# A nanobody against a DUF2958 domain-containing protein

The starting design was a 112-residue nanobody, modelled with all three of its CDR loops against a DUF2958 domain-containing protein from Alphaproteobacteria. Every structure and binding effect described here was computed, and none was measured.

Target: MQLVTAEILERLKLNNATKEGDHAPVVKFFTPWANATWLIVDIDKDDEDMMFGLCDLGLGEPELGYVLLSDLEDIRGPDDQHIERDLHFRGEHPISVYAHEARRARRVVAGD

Starting nanobody: EVQLVESGGGLVQAGGSLRLSCVASGIDVRRLILAWYRQPPGNERDWVATILGRKTYYADSVKGRFTVSRDNAKNTLYLQMNSLEPEDTATYYCWDMNNDIWGQGTLVTVSS

This is the structural model for those sequences.
């Protein structure tokens, strides 16, 4: 499945244009074979590989940071599984709220 | 068959440095989320560091002292350990998170 569609890319770039805003994440990625989760807020306007968001590798240390789209696209799980986009995810809170709750819970909490 | 082999452990004095290697075979390290864990004598395995693509993550206890890196041409994961302390004494393991495969470990002993 395509992780970043043209429509998603446009939304991520709009958030990047107002980087000082506390934006809601646009998209959630996850490993279907493990517990890694990414809530992506924006993408660099000049580098469509450079994403920023809340990164949780399932190791109890969620943190805000950068991750490269091509790196996520290259990851393979058992039986040649890929990282997937959560088609049901809606970013209902600013990313700071998700980050605060994730720090307390030691994992991303991506639902109401 | 995917296999991980650690090397580079040994005896080192406190304040010293050591570099561990983890050679992967049967799979491209570029496609993996790879981690270092350590097991101090008589204790459980503790997470040390993780690499996903070009991004690295560290446990608080090793931040600023340890550096994880990857050489894609050699299909090898490294852990550079500086400013070693007796508390760093452990068997160090590399872990392929994607396939849940562990190496056999390499012993690091830090003497005071």
């Amino acid at each position: 499945m395509q992780l970043v569609t043209a429509e998603i890319l446009e939304r991520l770039k709009l958030n990047n244009a107002t980087k000082e805003g506390d934006h809601a994440p646009v998209v959630k990625f996850f490993t279907p074979w493990a517990n890694a989760t990414w809530l992506i807020v924006d993408i660099d306007k000049d580098d469509e590989d450079m994403m920023f968001g809340l990164c949780d590798l399932g190791l109890g240390e969620p943190e805000l940071g950068y991750v490269l789209l091509s790196d996520l696209e290259d990851i393979r799980g058992p039986d040649d599984q890929h990282i997937e986009r959560d088609l049901h995810f809606r970013g209902e809170h600013p990313i700071s709220v998700y980050a605060h709750e994730a720090r307390r819970a030691r994992r991303v909490v991506a639902g109401d | 068959e995917v296999q991980l082999v650690e090397s580079g452990g040994g005896l080192v004095q406190a304040g010293g440095s050591l570099r561990l290697s983890c050679v992967a075979s049967g799979i491209d390290v570029r496609r993996l989320i790879l981690a270092w864990y350590r097991q101090p004598p008589g204790n459980e395995r503790d997470w040390v560091a993780t690499i996903l693509g070009r991004k690295t993550y560290y446990a608080d206890s090793v931040k600023g002292r340890f550096t994880v890196s990857r050489d894609n041409a050699k299909n090898t994961l490294y852990l550079q350990m500086n400013s070693l302390e007796p508390e760093d004494t452990a068997t160090y393991y590399c872990w392929d998170m994607n396939n849940d495969i562990w190496g056999q470990g390499t012993l690091v002993t830090v003497s005071s």

Numbering runs sequentially along each chain, without an antibody scheme. In CDR1, Arg31 paired backbones with target Arg76, and Ile33 rested on target Ile75. In CDR2, Leu52 lay against target Trp38, Leu72 and Ile75, while Arg54 formed salt bridges with target Asp49 and Asp71. The binder's Thr50 and Tyr57 covered target Leu57, and its Trp47 and Met97 met target Leu59. In CDR3, Asn98 hydrogen-bonded to the backbone of target Arg76.

Each round mutated the working design, meaning the best one so far.

## The loops around target Asp71 and Ile75

Round 1 tried G53P, and predicted affinity was lower than for the starting design. Gly53 had only grazed target Asp71, and the proline variant could not be placed with confidence. Proline restricts the backbone, which this version of CDR2 may have tolerated poorly.

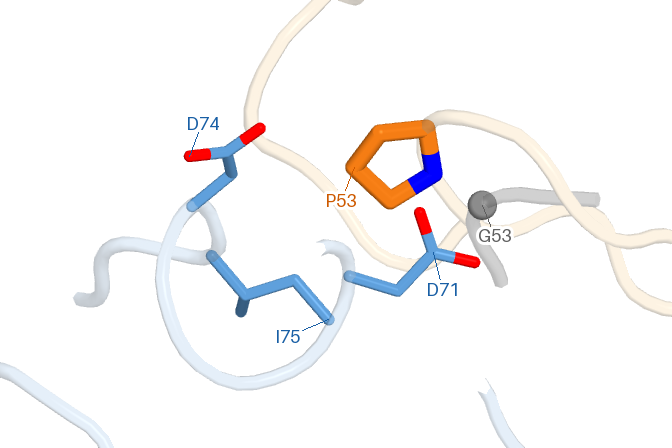
G53P beside target Asp71, Asp74 and Ile75, with the old side chain gray, the new one orange and target residues blue. Throughout, dashed lines are the polar contacts of just the one model drawn; only those that persist from model to model count as bonds in the text.

Round 2 paired I33F with N98P, which greatly weakened predicted affinity. No reliable pose emerged. Phenylalanine may have crowded target Ile75, and proline lacks the amide side chain with which Asn98 could bond to target Arg76. Either could have been responsible.

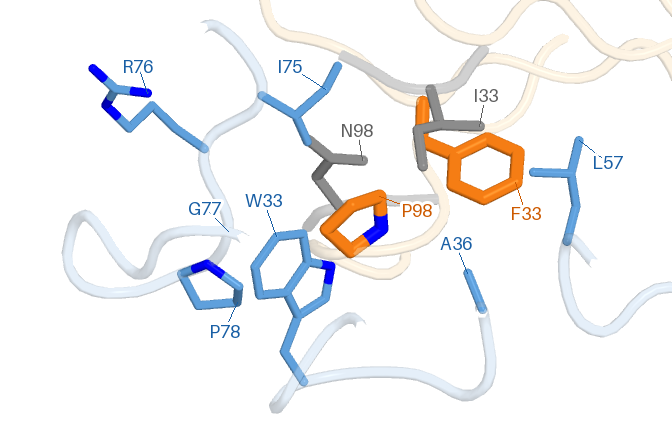
I33F and N98P, overlaid on the earlier pose, near target Trp33, Ile75, Arg76 and Pro78.

In round 3, G53P and K55M together reinforced the modelled interaction, and both were carried forward. Pro53 packed against target Asp71 and Ile75. Where Lys55 had merely brushed target Tyr66 and Val67, Met55 lay on Leu68 and made a backbone hydrogen bond with Asp71. Binder Arg54 drew closer to target Ser70 and Asp71 but gave up Asp49, and the binder also lost contacts with target Trp38 and Leu59. Given round 1, proline's effect apparently depended on its neighbour, although K55M was never tested alone.

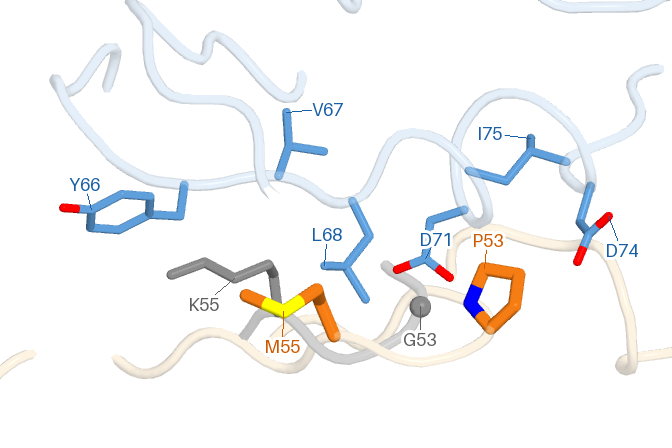
G53P and K55M beside target Tyr66, Leu68, Asp71 and Ile75.

## The polar contacts of CDR1 and CDR2

The binder bearing R31L and Y57S, in round 4, was predicted to underperform the working design badly. By then Arg31 had a salt bridge to target Asp74, which leucine cannot form. Binder Tyr57 had covered target Leu57 and bonded to the Tyr66 backbone, a span probably beyond serine. The variant's placement was uncertain, and the two effects could not be separated.

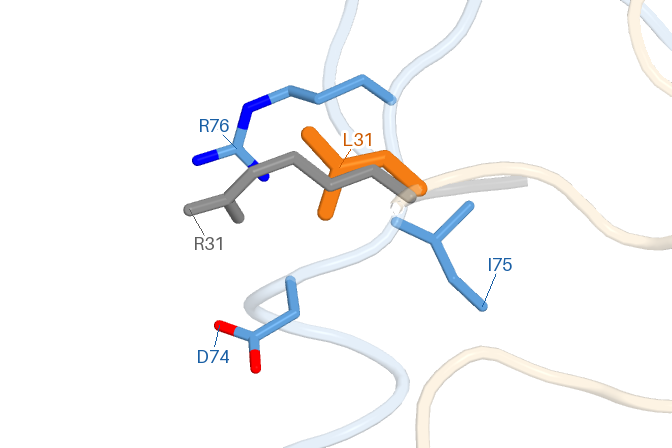
R31L, overlaid on the earlier pose, near target Asp74, Ile75 and Arg76.

Round 5 combined R54A with Y57V and brought a large loss of predicted affinity, with no dependable pose. Arg54 had hydrogen-bonded to target Ser70 and formed salt bridges with Asp71 and Asp74. Alanine offers neither the charge nor the reach, and valine lacks tyrosine's ring and hydroxyl, so both mutations plausibly cost something.

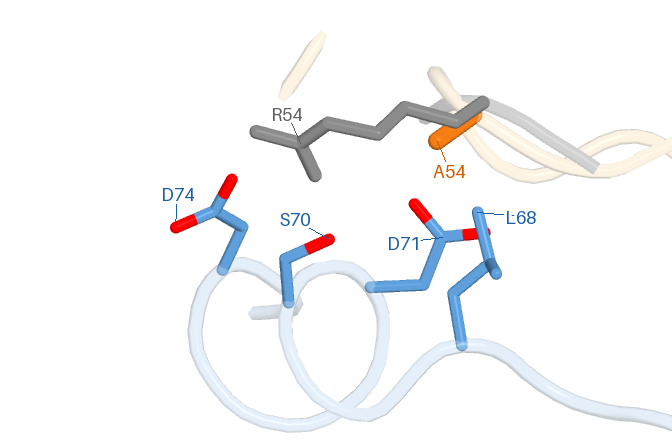
R54A, overlaid on the earlier pose, near target Leu68, Ser70, Asp71 and Asp74.

Round 6's variant, I33N with Y57N, behaved as a severely compromised binder in the predictions and found no convincing position. Small polar amides had replaced the side chains covering target Ile75 and Leu57, probably a poor match for those greasy surfaces. Binder Tyr57 was only ever changed alongside another residue, so its own importance remained an inference.

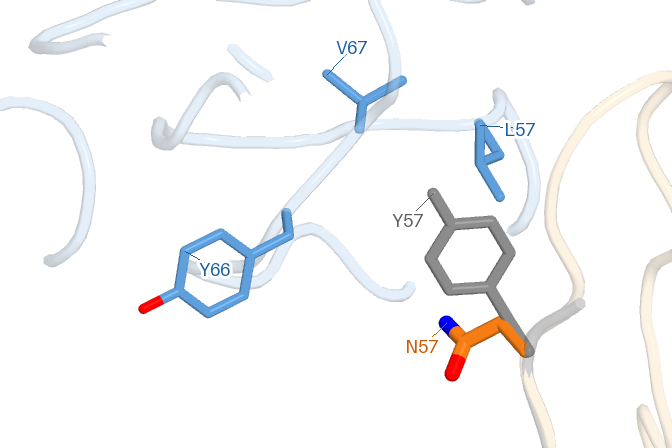
Y57N, overlaid on the earlier pose, near target Leu57, Tyr66 and Val67.

## The surface from target Leu68 to Pro78

For P53K, in round 7, predicted affinity was far lower than the working design's. Proline's compact ring had fitted against target Asp71 and Ile75, whereas lysine gave no trustworthy pose. Despite the nearby acids, shape or rigidity seemed to matter more here than positive charge.

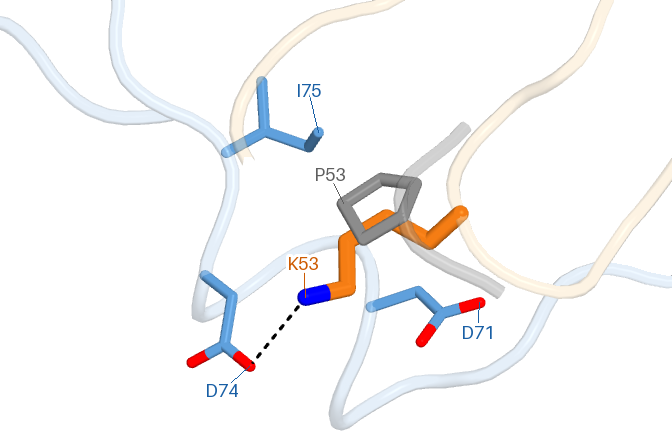
P53K beside target Asp71, Asp74 and Ile75.

Round 8 introduced N98M, which weakened predicted affinity. Asn98 had been nestled against target Gly77 and Pro78, while methionine only skimmed Trp33, Ile75, Arg76 and Pro78. A short polar side chain apparently suited this loop better than a longer nonpolar one.

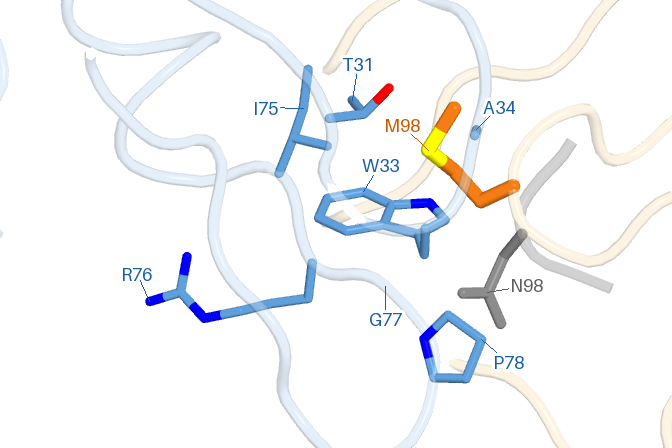
N98M near target Trp33, Ile75, Arg76, Gly77 and Pro78.

With I33L and R54K in round 9, the modelled interaction was undermined. Leu33 made no lasting contact where isoleucine had touched target Ile75. Lys54 kept hydrogen bonds to target Ser70 and Asp71 but lost the salt bridges, perhaps because its single amino group cannot span acids as arginine's broad tip can. Binder Met97 regained target Leu59, but this pair of conservative swaps still fell short.

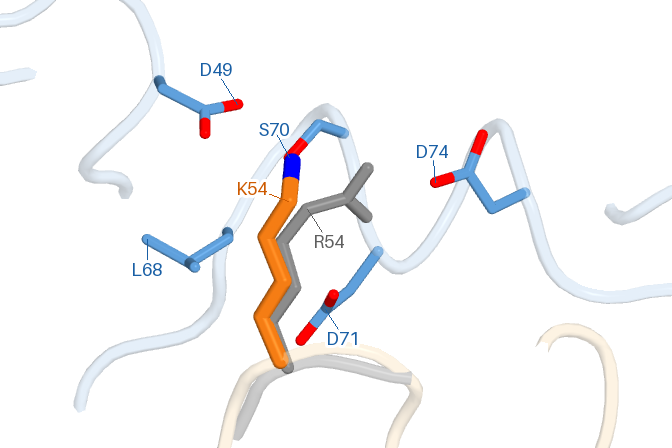
R54K beside target Asp49, Leu68, Ser70, Asp71 and Asp74.

In round 10, the binder bearing L52I was predicted to fall far behind the working design. Leu52 had packed on target Asp71 and Ile75, and its isomer could not be positioned reliably. Isoleucine branches right beside the backbone, which may have disturbed the loop.

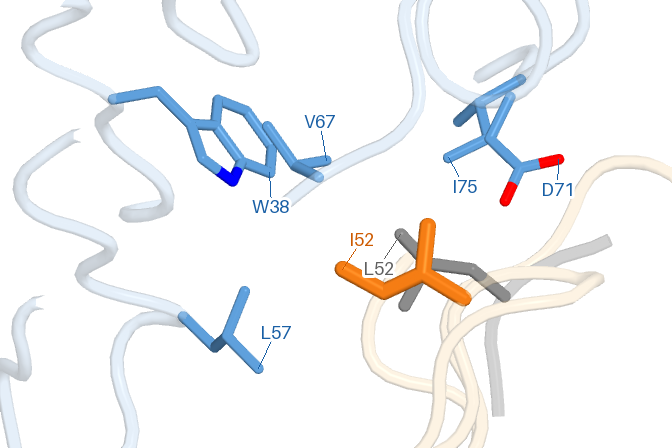
L52I near target Trp38, Leu57, Asp71 and Ile75.

Round 11 tried I33K and produced a steep loss of predicted affinity, leaving the pose unresolved. A charge had replaced the hydrophobic partner of target Ile75, probably an awkward fit with target Arg76 also nearby.

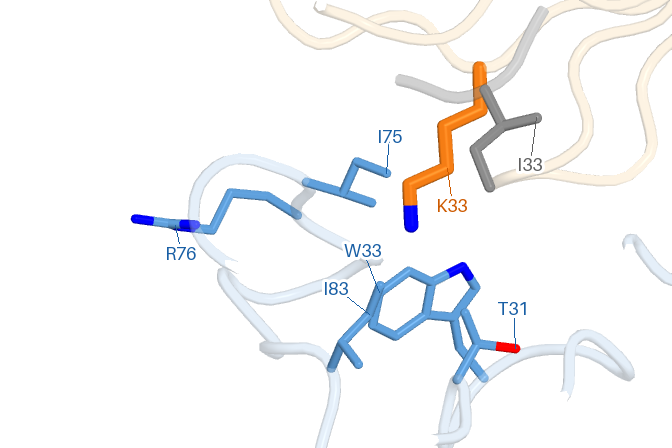
I33K, overlaid on the earlier pose, near target Trp33, Ile75 and Arg76.

Round 12's M55Q variant behaved as a much poorer binder in the modelling, again without a credible pose. Glutamine is about as long as methionine but ends in a polar amide, suggesting that target Leu68 preferred a nonpolar neighbour.

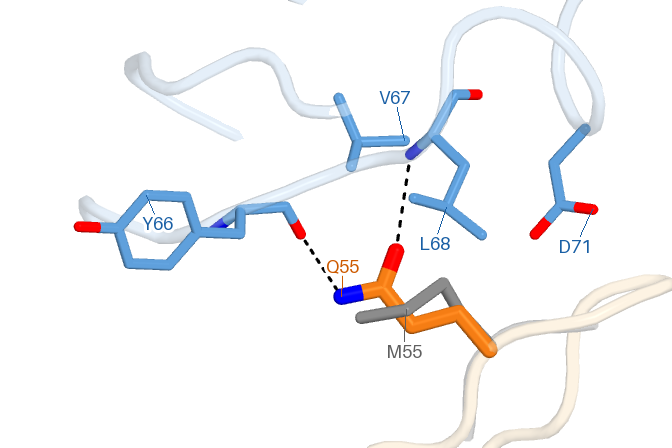
M55Q near target Tyr66, Val67, Leu68 and Asp71.

For P53G with M55I, in round 13, predicted affinity was lower. Gly53 scarcely reached target Asp71, and Ile55 kept Leu68 but lost the backbone bond to Asp71. Binder Leu52 returned to target Trp38 and Leu72, and binder Arg54 regained Asp49 while loosening its hold on Ser70. The loop seemed to have slipped back toward its starting arrangement.

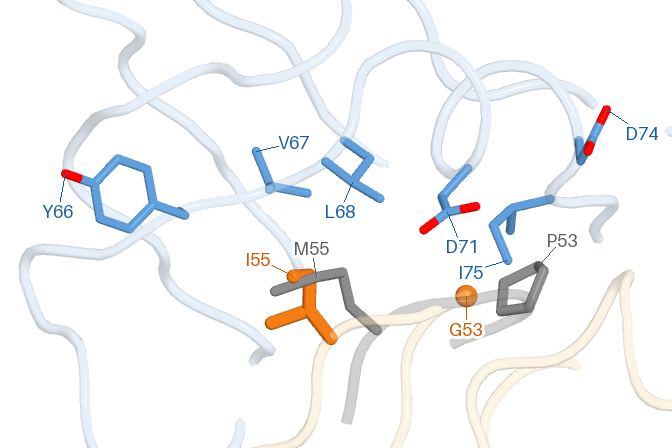
P53G and M55I beside target Leu68, Asp71 and Ile75.

## The patch around target Trp38, Leu57 and Leu59

Round 14 paired L52F with M97Y, which greatly improved predicted affinity, and both entered the working design. Phe52 kept target Asp71 and Ile75 and added Trp38. Met97 had packed only on target Ala34, whereas Tyr97 also covered Leu57 and Leu59 and hydrogen-bonded to the Leu57 backbone. Binder Trp47, Thr50 and Tyr57 lost their packing on those leucines. The aromatic rings probably filled this hydrophobic surface better, though neither was tested separately.

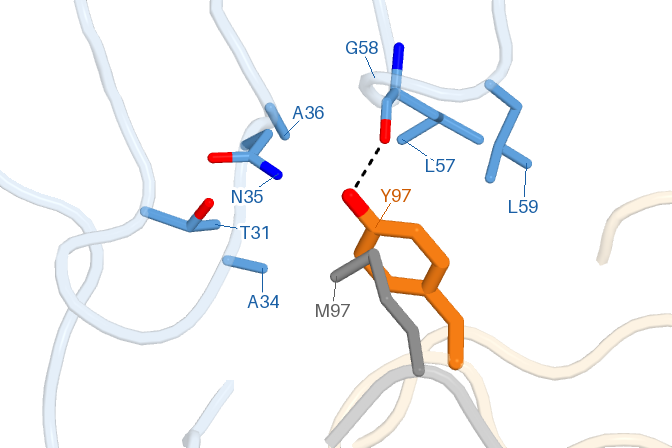
M97Y beside target Ala34, Leu57 and Leu59.

## The edge by target Asp74 and Arg76

With R30Y and P53A in round 15, the modelled interaction was badly undermined, and no firm pose remained. Arg30 had made only glancing contact with target Asp74, while Pro53 had sat snugly on Asp71 and Ile75. Losing proline was a plausible cause, consistent with round 7, but R30Y could not be excluded.

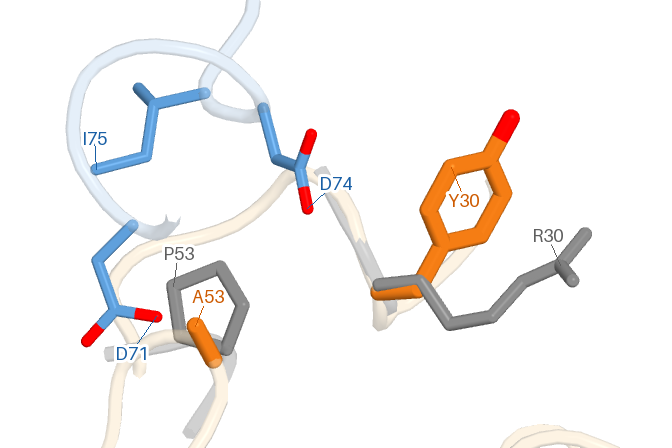
R30Y and P53A, overlaid on the earlier pose, near target Asp71, Asp74 and Ile75.

In round 16, the binder bearing L32T was predicted to outperform the working design, and the mutation was kept. Leu32 had hardly touched target Arg76, and Thr32 made no persistent contact, although binder Asn98 gained packing on target Trp33. The contacts did not clearly explain the improvement.

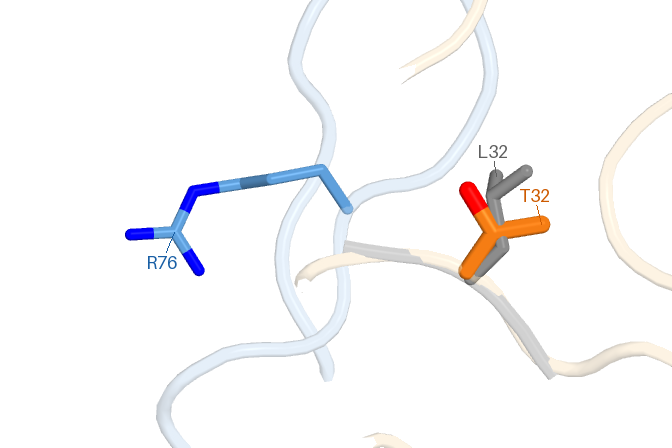
L32T near target Arg76.

## The whole interface

The best design overall carried L32T, L52F, G53P, K55M and M97Y. It had a confidently modelled interface and far better predicted binding than the start.

Final nanobody: EVQLVESGGGLVQAGGSLRLSCVASGIDVRRTILAWYRQPPGNERDWVATIFPRMTYYADSVKGRFTVSRDNAKNTLYLQMNSLEPEDTATYYCWDYNNDIWGQGTLVTVSS

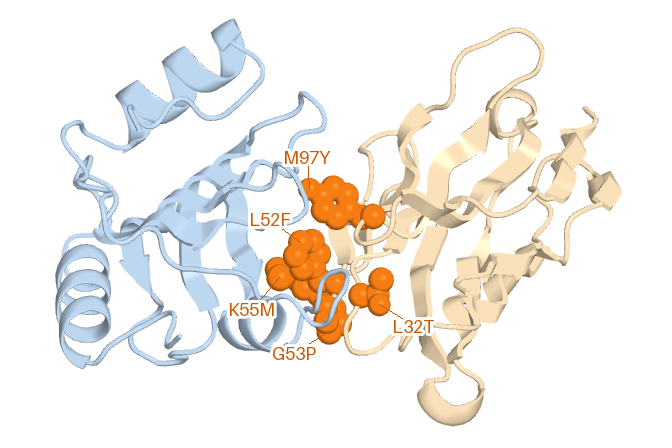
The final complex, with the target pale blue, the binder pale orange and side chains that differ from the start as orange spheres.

The predictions favored a binder centred on CDR2: phenylalanine at 52 reaching target Trp38 and Ile75, proline at 53 together with methionine at 55 over target Leu68, and arginine at 54 engaging target Ser70, Asp71 and Asp74. Around that core they favored tyrosine at 97 across target Leu57 and Leu59, isoleucine at 33 on target Ile75, asparagine at 98 beside target Arg76, and threonine at 32. The best design also retained Arg31 and Tyr57 for their hydrogen bonds to the target backbone.

They argued against polar or charged side chains at binder positions 33 and 55, isoleucine at 52, methionine at 98, and replacing Pro53 once Met55 was present. Shrinking Arg31, Arg54 or Tyr57 also looked risky, although that evidence came only from paired mutations.